Client: The target is the PRC barrel domain of ribosome maturation factor RimM from Clostridium botulinum: EADTHYVVDLVGCMVYDSDNVELGKIFDVISTPSNDVYWIKEPKQLLIPVLKDIVLDINIDNKKIVIKPVRQW

The starting nanobody, numbered sequentially along its chain, is: QVQLVESGGGLVQAGGSLRLSCAASGRTDGIYAIGWFRQAPGKERESVAAILIRPDSTHYADSVKGRFTISRDNSKNTVYLQMNSLKPEDTAVYYCAAGDYRYVDEDDSYDYWGQGTQVTVSS

The predicted pose of the binder on its target:
Amino acid sequence: EADTHYVVDLVGCMVYDSDNVELGKIFDVISTPSNDVYWIKEPKQLLIPVLKDIVLDINIDNKKIVIKPVRQW
Amino acid sequence: QVQLVESGGGLVQAGGSLRLSCAASGRTDGIYAIGWFRQAPGKERESVAAILIRPDSTHYADSVKGRFTISRDNSKNTVYLQMNSLKPEDTAVYYCAAGDYRYVDEDDSYDYWGQGTQVTVSS
Repeated sequence: EADTHYVVDLVGCMVYDSDNVELGKIFDVISTPSNDVYWIKEPKQLLIPVLKDIVLDINIDNKKIVIKPVRQW
Repeated sequence: QVQLVESGGGLVQAGGSLRLSCAASGRTDGIYAIGWFRQAPGKERESVAAILIRPDSTHYADSVKGRFTISRDNSKNTVYLQMNSLKPEDTAVYYCAAGDYRYVDEDDSYDYWGQGTQVTVSS
């Protein structure tokens, strides 16, 4: 509950991995039966499952999200 | 476990068309993307097209945009690659691949692979 965020606030946030690599902006949030998925469309399409061990930090005020590097998922 | 079976490959003259099919079976609830890759002799395997299971969003390599169309039949767990205006440089073994959350155009994002189907485009 405390970590719930509205889609409108997430779209447009820039996503970085924990090695400070810029991955792209959230284009949309996809609901699935198991978990939400952040969808980055550009520069490369990337699907990020919204799981505690993958999505490390969400800062709506600064429009910044930090994830675990993809190679470590 | 997921099994992928490609079909539809063959020999075609330049300018012609082929439709590849990829039938998925087994436990597919963890599969989020289906992609087509190809590998020509002496070259690295490359992404051709991919489709997201939800939503219906597609990705195409620049070399095939406007000529190839990926689509999905939800009722059959089958993904199709319609290949039009084929060129000799499209000659390759085409692989269907399935994976979960990662980069849709990178082969290491895909956990399950078919055996491949040969496409040969004669000039």

Consultant: Every structure and outcome here is computed rather than measured.

Client: Could you help me understand how S57K affects the binder's recognition of the target?

Consultant: Predicted recognition suffers. Ser57, in CDR2, rests against target Trp39, whereas the lysine mutant has no reliable bound arrangement. A long, charged side chain may fit poorly beside that ring. The starting design remains the running best.

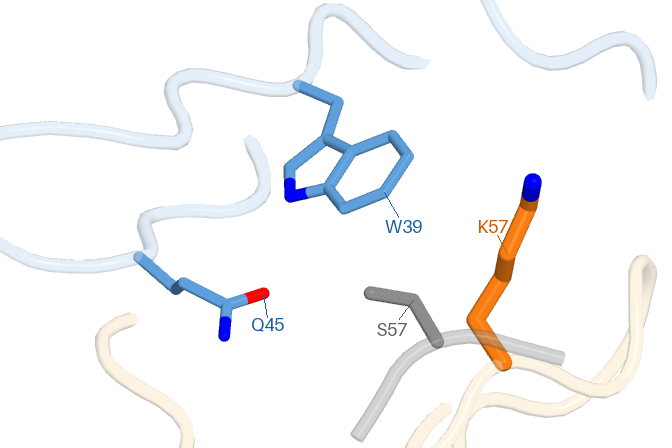
S57K near target Trp39 and Gln45, with the old side chain gray, the new one orange and target residues blue. Throughout, dashed lines are the polar contacts of just the one model drawn; the discussion ignores those that don't recur across predictions.

Client: Say we engineer P55V and D107E into the binder. Gain, loss, or no real change?

Consultant: A large predicted gain, and both carry forward. In CDR2, Pro55 has no lasting contact, but valine nestles against target Ile30 and Trp39, hydrophobic partners that suit it. CDR3 position 107 makes no consistent contact either way. Binder Ser57 gains a hydrogen bond to target Gln45, while binder Glu106 stops packing against target Lys44. Valine is the likelier contributor, though neither substitution appears alone.

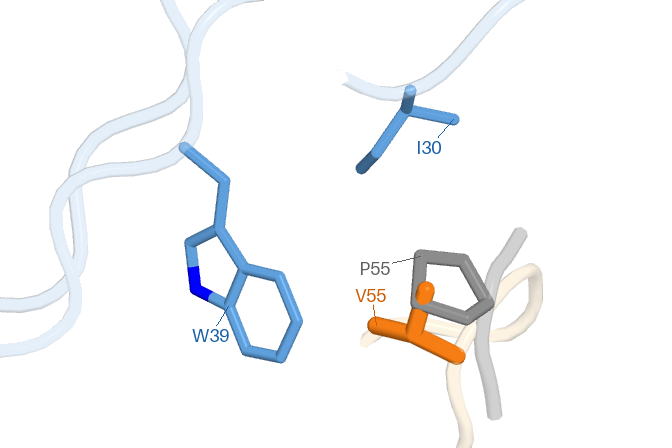
P55V with target Ile30 and Trp39.

Client: I'd welcome your opinion on whether D100S pushes affinity up or down.

Consultant: Up, by prediction, so this mutant becomes the running best. Aspartate and serine at this CDR3 position both merely graze target Leu47, so contacts don't explain it. Shedding a negative charge might help the loop settle.

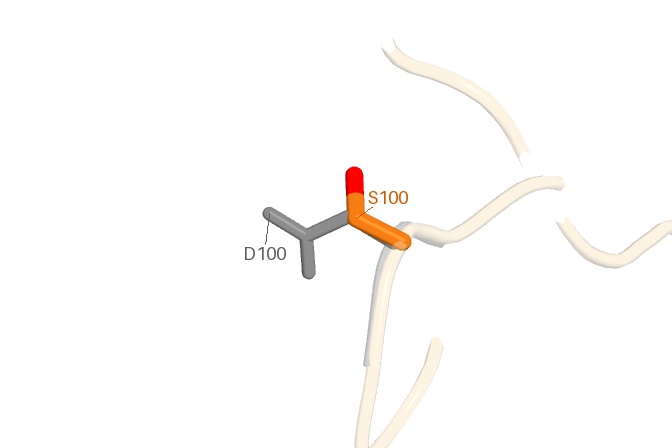
D100S, with no target residue near enough to draw.

Client: Gain, loss or no change from Y101F?

Consultant: A large computed loss, so tyrosine stays. In CDR3, Tyr101 lies against target Pro49 and Trp73, while phenylalanine keeps only Pro49. The two differ by just a hydroxyl, which may help position the ring.

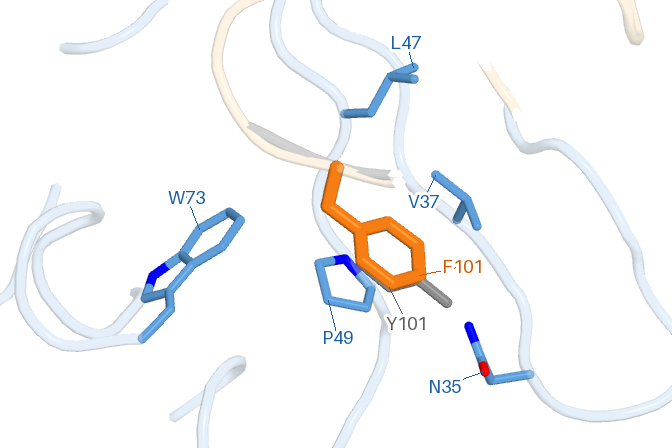
Y101F among target Asn35, Val37, Leu47, Pro49 and Trp73.

Client: How do Y32K and V104N together affect recognition?

Consultant: Predicted recognition suffers badly, and neither is kept. Tyr32, in CDR1, hydrogen-bonds to target Thr32 and sits against it and Val37. Val104, in CDR3, leans on target Gln45 and shares a backbone hydrogen bond with it. The mutant yields no dependable complex, so I can't trace the new contacts or blame either substitution individually.

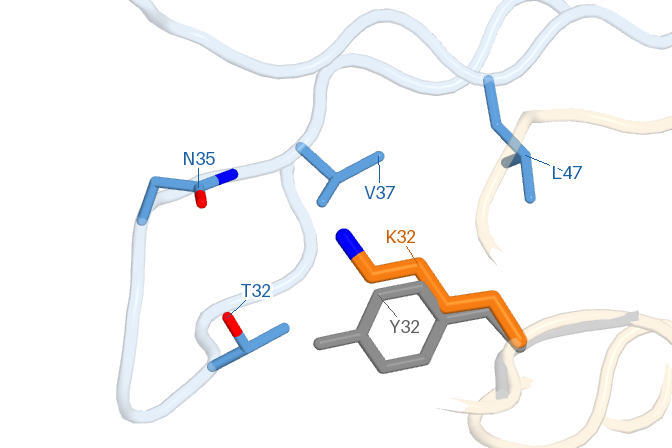
Y32K overlaid on the earlier design's pose, with target Thr32, Asn35, Val37 and Leu47.

Client: Suppose we put in Y32W and V104I. What happens to binding?

Consultant: No real change is predicted, so the running best stands. Tryptophan gives up the hydrogen bond to target Thr32 but extends its packing to Ile30 and Leu47. Isoleucine preserves valine's contacts with target Gln45. Binder Tyr101 picks up target Leu47, while binder Arg54 loses target Ile30. These exchanges may cancel out.

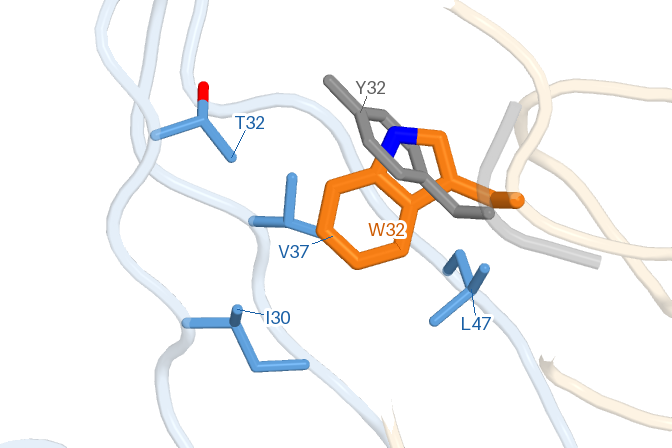
Y32W against target Ile30, Thr32, Val37 and Leu47.

Client: Does Y32N push affinity up or down?

Consultant: Predicted affinity goes up, and Asn32 joins the running best. It only brushes target Thr32, Val37 and Leu47, without tyrosine's hydrogen bond or close packing. Those contacts don't account for the improvement, but an aromatic ring appears dispensable here.

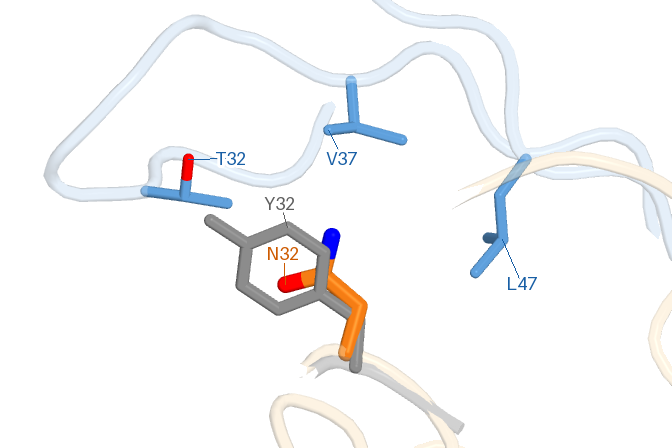
Y32N beside target Thr32, Val37 and Leu47.

Client: Gain, loss or no change from R102L?

Consultant: A large modelled loss, so arginine stays. In CDR3, Arg102 stretches along target Val70 and Trp73 and hydrogen-bonds to the Trp73 backbone. Leucine retains only the backbone pairing with target Leu47, and binder Val104 loses its packing on Leu47 too. Leucine probably lacks the reach, and its side chain cannot donate a hydrogen bond.

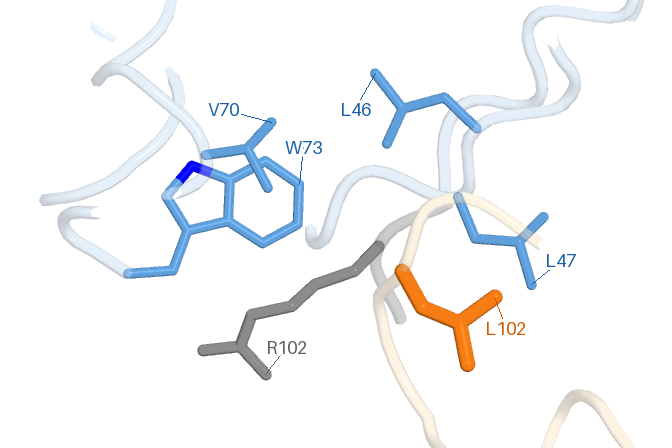
R102L with target Leu46, Leu47, Val70 and Trp73.

Client: What is the effect of D108G on recognition?

Consultant: It looks essentially the same in the predictions, and the substitution isn't adopted. Neither aspartate nor glycine at this CDR3 position holds on to the target, so there is little contact to lose.

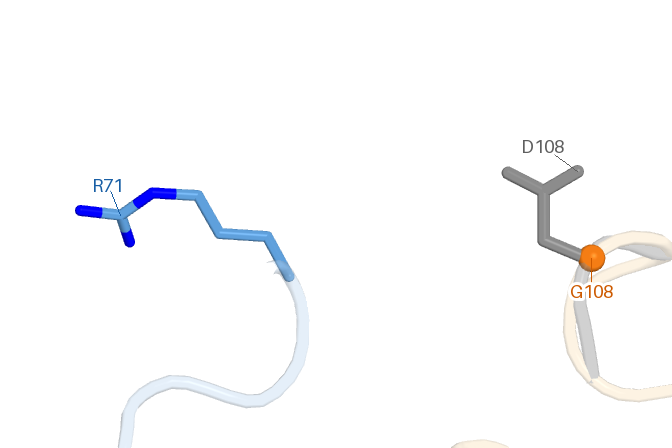
D108G with target Arg71.

Client: Say we combine R54M and Y101F. Gain, loss, or no real change?

Consultant: A predicted loss, so both are dropped. In CDR2, Arg54 covers target Ile30 and Thr32, and methionine keeps only Ile30. In the running best, Tyr101 now hydrogen-bonds to target Asn35 and contacts Val37, Pro49 and Trp73. Phenylalanine forfeits Asn35 and Trp73. Its earlier result makes it a suspect, but methionine's share is unknown.

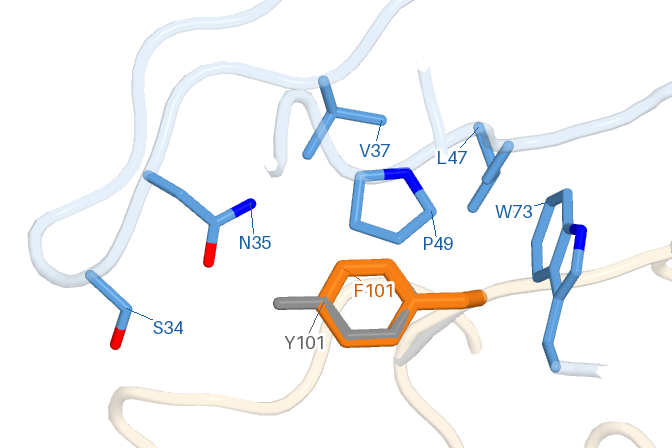
Y101F near target Asn35, Val37, Pro49 and Trp73.

Client: In your opinion, does Y101L move affinity up or down?

Consultant: Sharply down, by prediction, and we keep tyrosine. Leucine touches target Pro49 but loses Val37, Trp73 and the hydrogen bond to Asn35. Together with the phenylalanine result, this suggests that a hydrophobic side chain alone is insufficient here.

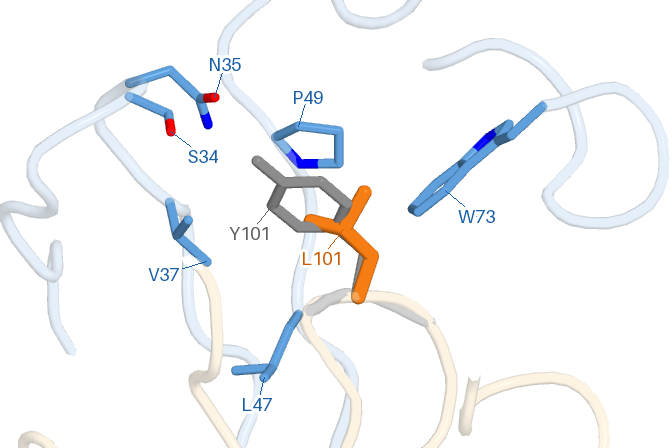
Y101L near target Asn35, Val37, Pro49 and Trp73.

Client: Gain, loss or no change from D29N?

Consultant: No appreciable computed change, so Asp29 remains. Both side chains just skim target Pro33 from CDR1, and the charge seems to matter little at this edge of the interface.

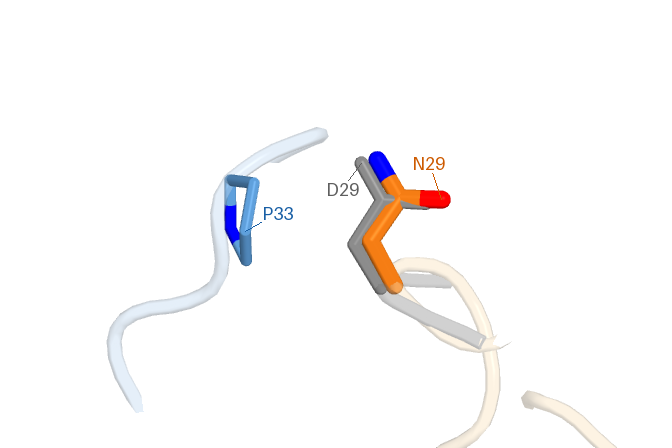
D29N beside target Pro33.

Client: Could you explain how recognition responds to V55T with R102Y?

Consultant: It is predicted to suffer greatly, and neither carries forward. Threonine still meets target Ile30 and Trp39, though it brings a hydroxyl to a hydrophobic spot. Tyrosine preserves the backbone pairing with target Leu47 and the packing on Val70 and Trp73, but lacks arginine's hydrogen bond to the Trp73 backbone. Either change could be responsible.

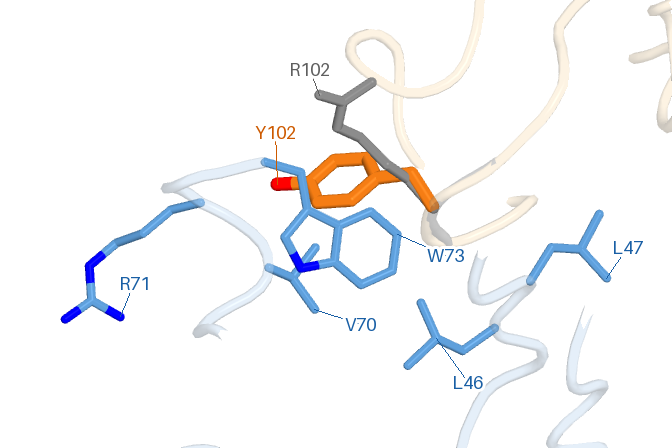
R102Y with target Leu47, Val70, Arg71 and Trp73.

Client: If we engineer in Y103R and V104A, what happens to binding?

Consultant: A large loss is expected, leaving the running best unchanged. Tyr103, in CDR3, lies across target Lys44, Leu46 and Val70. Arginine adds hydrogen bonds to the target backbone at Lys44 and Gln45 but misses Val70. Alanine loses valine's backbone bond to target Gln45 and its packing on Gln45 and Leu47. Binder Leu52 gains contact with Gln45, while binder Thr58 loses its backbone hydrogen bond there. The new contacts apparently cannot make up for the combined losses.

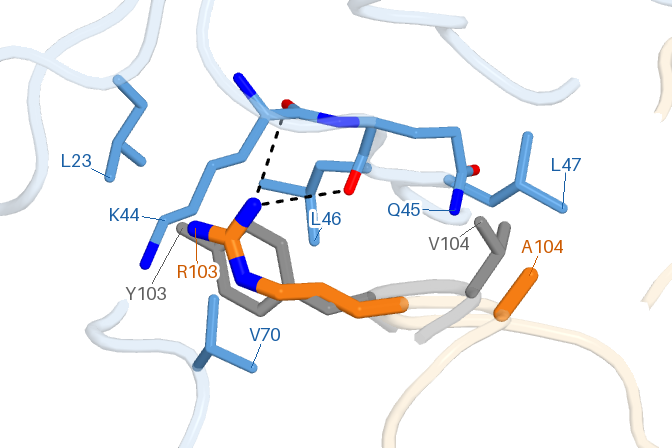
Y103R and V104A with target Lys44, Gln45, Leu46, Leu47 and Val70.

Client: Do D29I and Y103S together send affinity up or down?

Consultant: Far down in the predictions, so both are set aside. Isoleucine sits more snugly on target Pro33, but serine scarcely reaches target Lys44, Gln45 and Leu46 and leaves Val70. Binder Ser57 and Thr58 lose their hydrogen bonds to target Gln45, and binder Tyr101 loses target Trp73, although binder Glu106 regains packing on target Lys44. I suspect the missing ring loosens the interface, but this pair can't establish that.

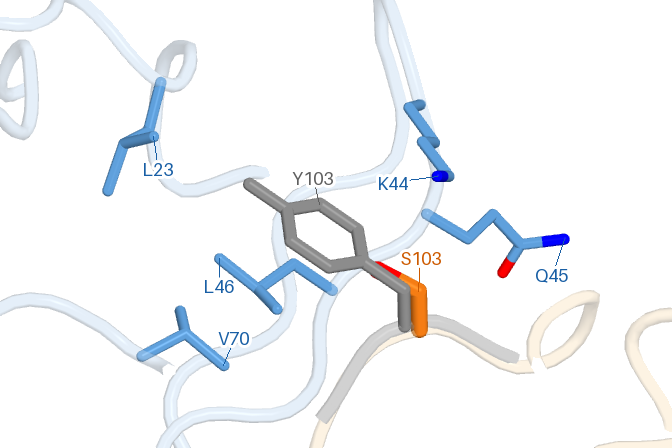
Y103S with target Lys44, Gln45, Leu46 and Val70.

Client: Gain, loss or no change from H59T plus R102W?

Consultant: A large predicted loss, and neither is retained. CDR2 position 59 hardly meets target Gln45 before or after, though neighbouring Thr58 loses its backbone bond to that residue. Tryptophan keeps the backbone pairing with target Leu47, covers Val70 and Trp73, and adds Arg71. Like leucine and tyrosine, however, it lacks the hydrogen bond to the Trp73 backbone. That shared absence is suggestive, though H59T may contribute.

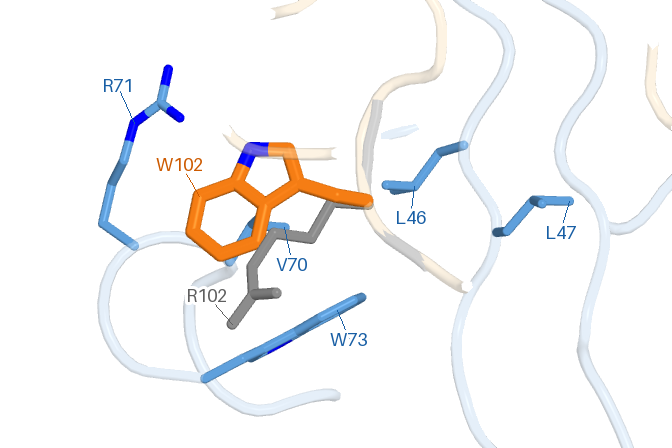
R102W with target Leu47, Val70, Arg71 and Trp73.

Client: Help me understand what R54K does to recognition.

Consultant: Modelled recognition is about the same, so Arg54 stays. Lysine rests on target Ile30 and Thr32 just as arginine does, suggesting that either long, basic side chain serves.

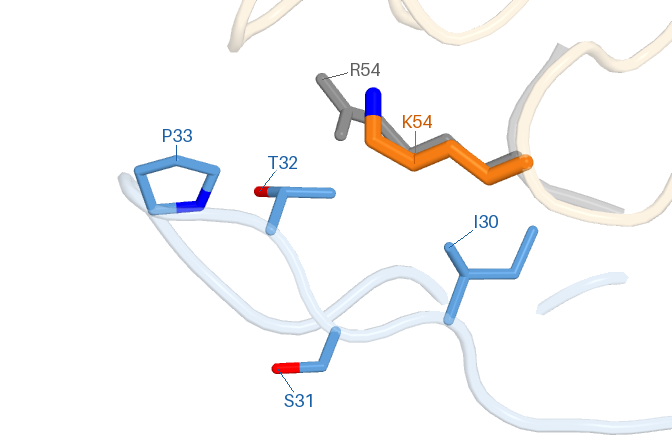
R54K alongside target Ile30, Ser31, Thr32 and Pro33.

Client: Say we introduce Y101H and Y103R. Gain, loss, or no real change?

Consultant: A large computed loss, so both tyrosines remain. The binder docks differently, giving up Tyr101's contacts around target Pro49 and Tyr103's around Leu46. His101 only grazes target Lys52, Asp53 and Lys68. Arg103 hydrogen-bonds to the target backbone at Lys52 and Val55 and leans on Leu56. The shift suggests that the tyrosines together help anchor the original placement.

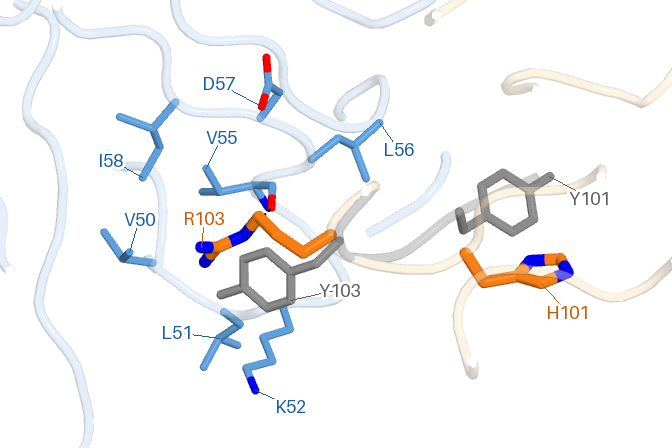
Y103R and Y101H, with the old binder overlaid on the new pose near target Lys52, Val55 and Leu56.

Client: Which way do you think S57L pushes affinity?

Consultant: Steeply down, by prediction, so serine stays. Leucine still contacts target Trp39 but cannot supply serine's hydrogen bond to target Gln45. Since lysine also fares poorly, this position probably favors something small and polar.

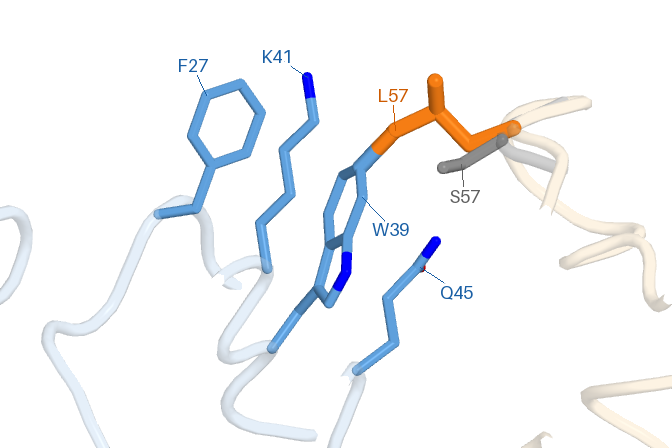
S57L with target Phe27, Trp39, Lys41 and Gln45.

Client: Which design comes out best overall?

Consultant: The one carrying Y32N, P55V, D100S and D107E. It is predicted to bind far better than the starting design, with a confidently modelled interface. Its sequence is: QVQLVESGGGLVQAGGSLRLSCAASGRTDGINAIGWFRQAPGKERESVAAILIRVDSTHYADSVKGRFTISRDNSKNTVYLQMNSLKPEDTAVYYCAAGSYRYVDEEDSYDYWGQGTQVTVSS

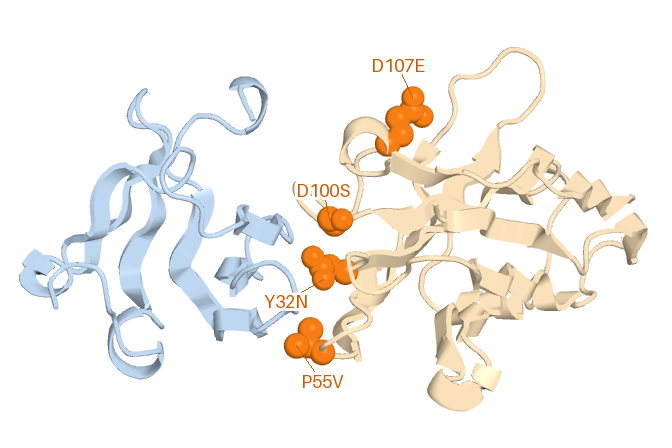
The final complex, with the target pale blue, the binder pale orange and the substituted side chains as orange spheres.

Client: So what does this target want from a binder?

Consultant: The predictions favor a CDR3 whose backbone pairs with target Leu47 and Gln45 through binder positions 102 and 104. They prefer Tyr101, with its ring against target Val37, Pro49 and Trp73 and a hydrogen bond to Asn35. They also prefer Arg102, which combines packing on target Val70 and Trp73 with a bond to the Trp73 backbone. Tyr103 over target Lys44, Leu46 and Val70 and a branched hydrophobic residue at 104 look valuable, though that evidence comes from paired substitutions. Binder Asp105 and Glu106 form salt bridges to target Lys44, but neither is varied here.

In CDR2, the favored arrangement sets Leu52 against target Trp39 and Leu47, and Val55 against target Ile30 and Trp39. Position 54 takes arginine or lysine, while a small serine at 57 and the Thr58 backbone hydrogen-bond to target Gln45. Asparagine at binder position 32 and serine at 100 are preferred despite little contact, and 29 and 108 tolerate a lost charge.

The predictions argue against bulk at 57, against replacing either CDR3 tyrosine at 101 or 103, and against trading the hydrogen bond of Arg102 for packing alone.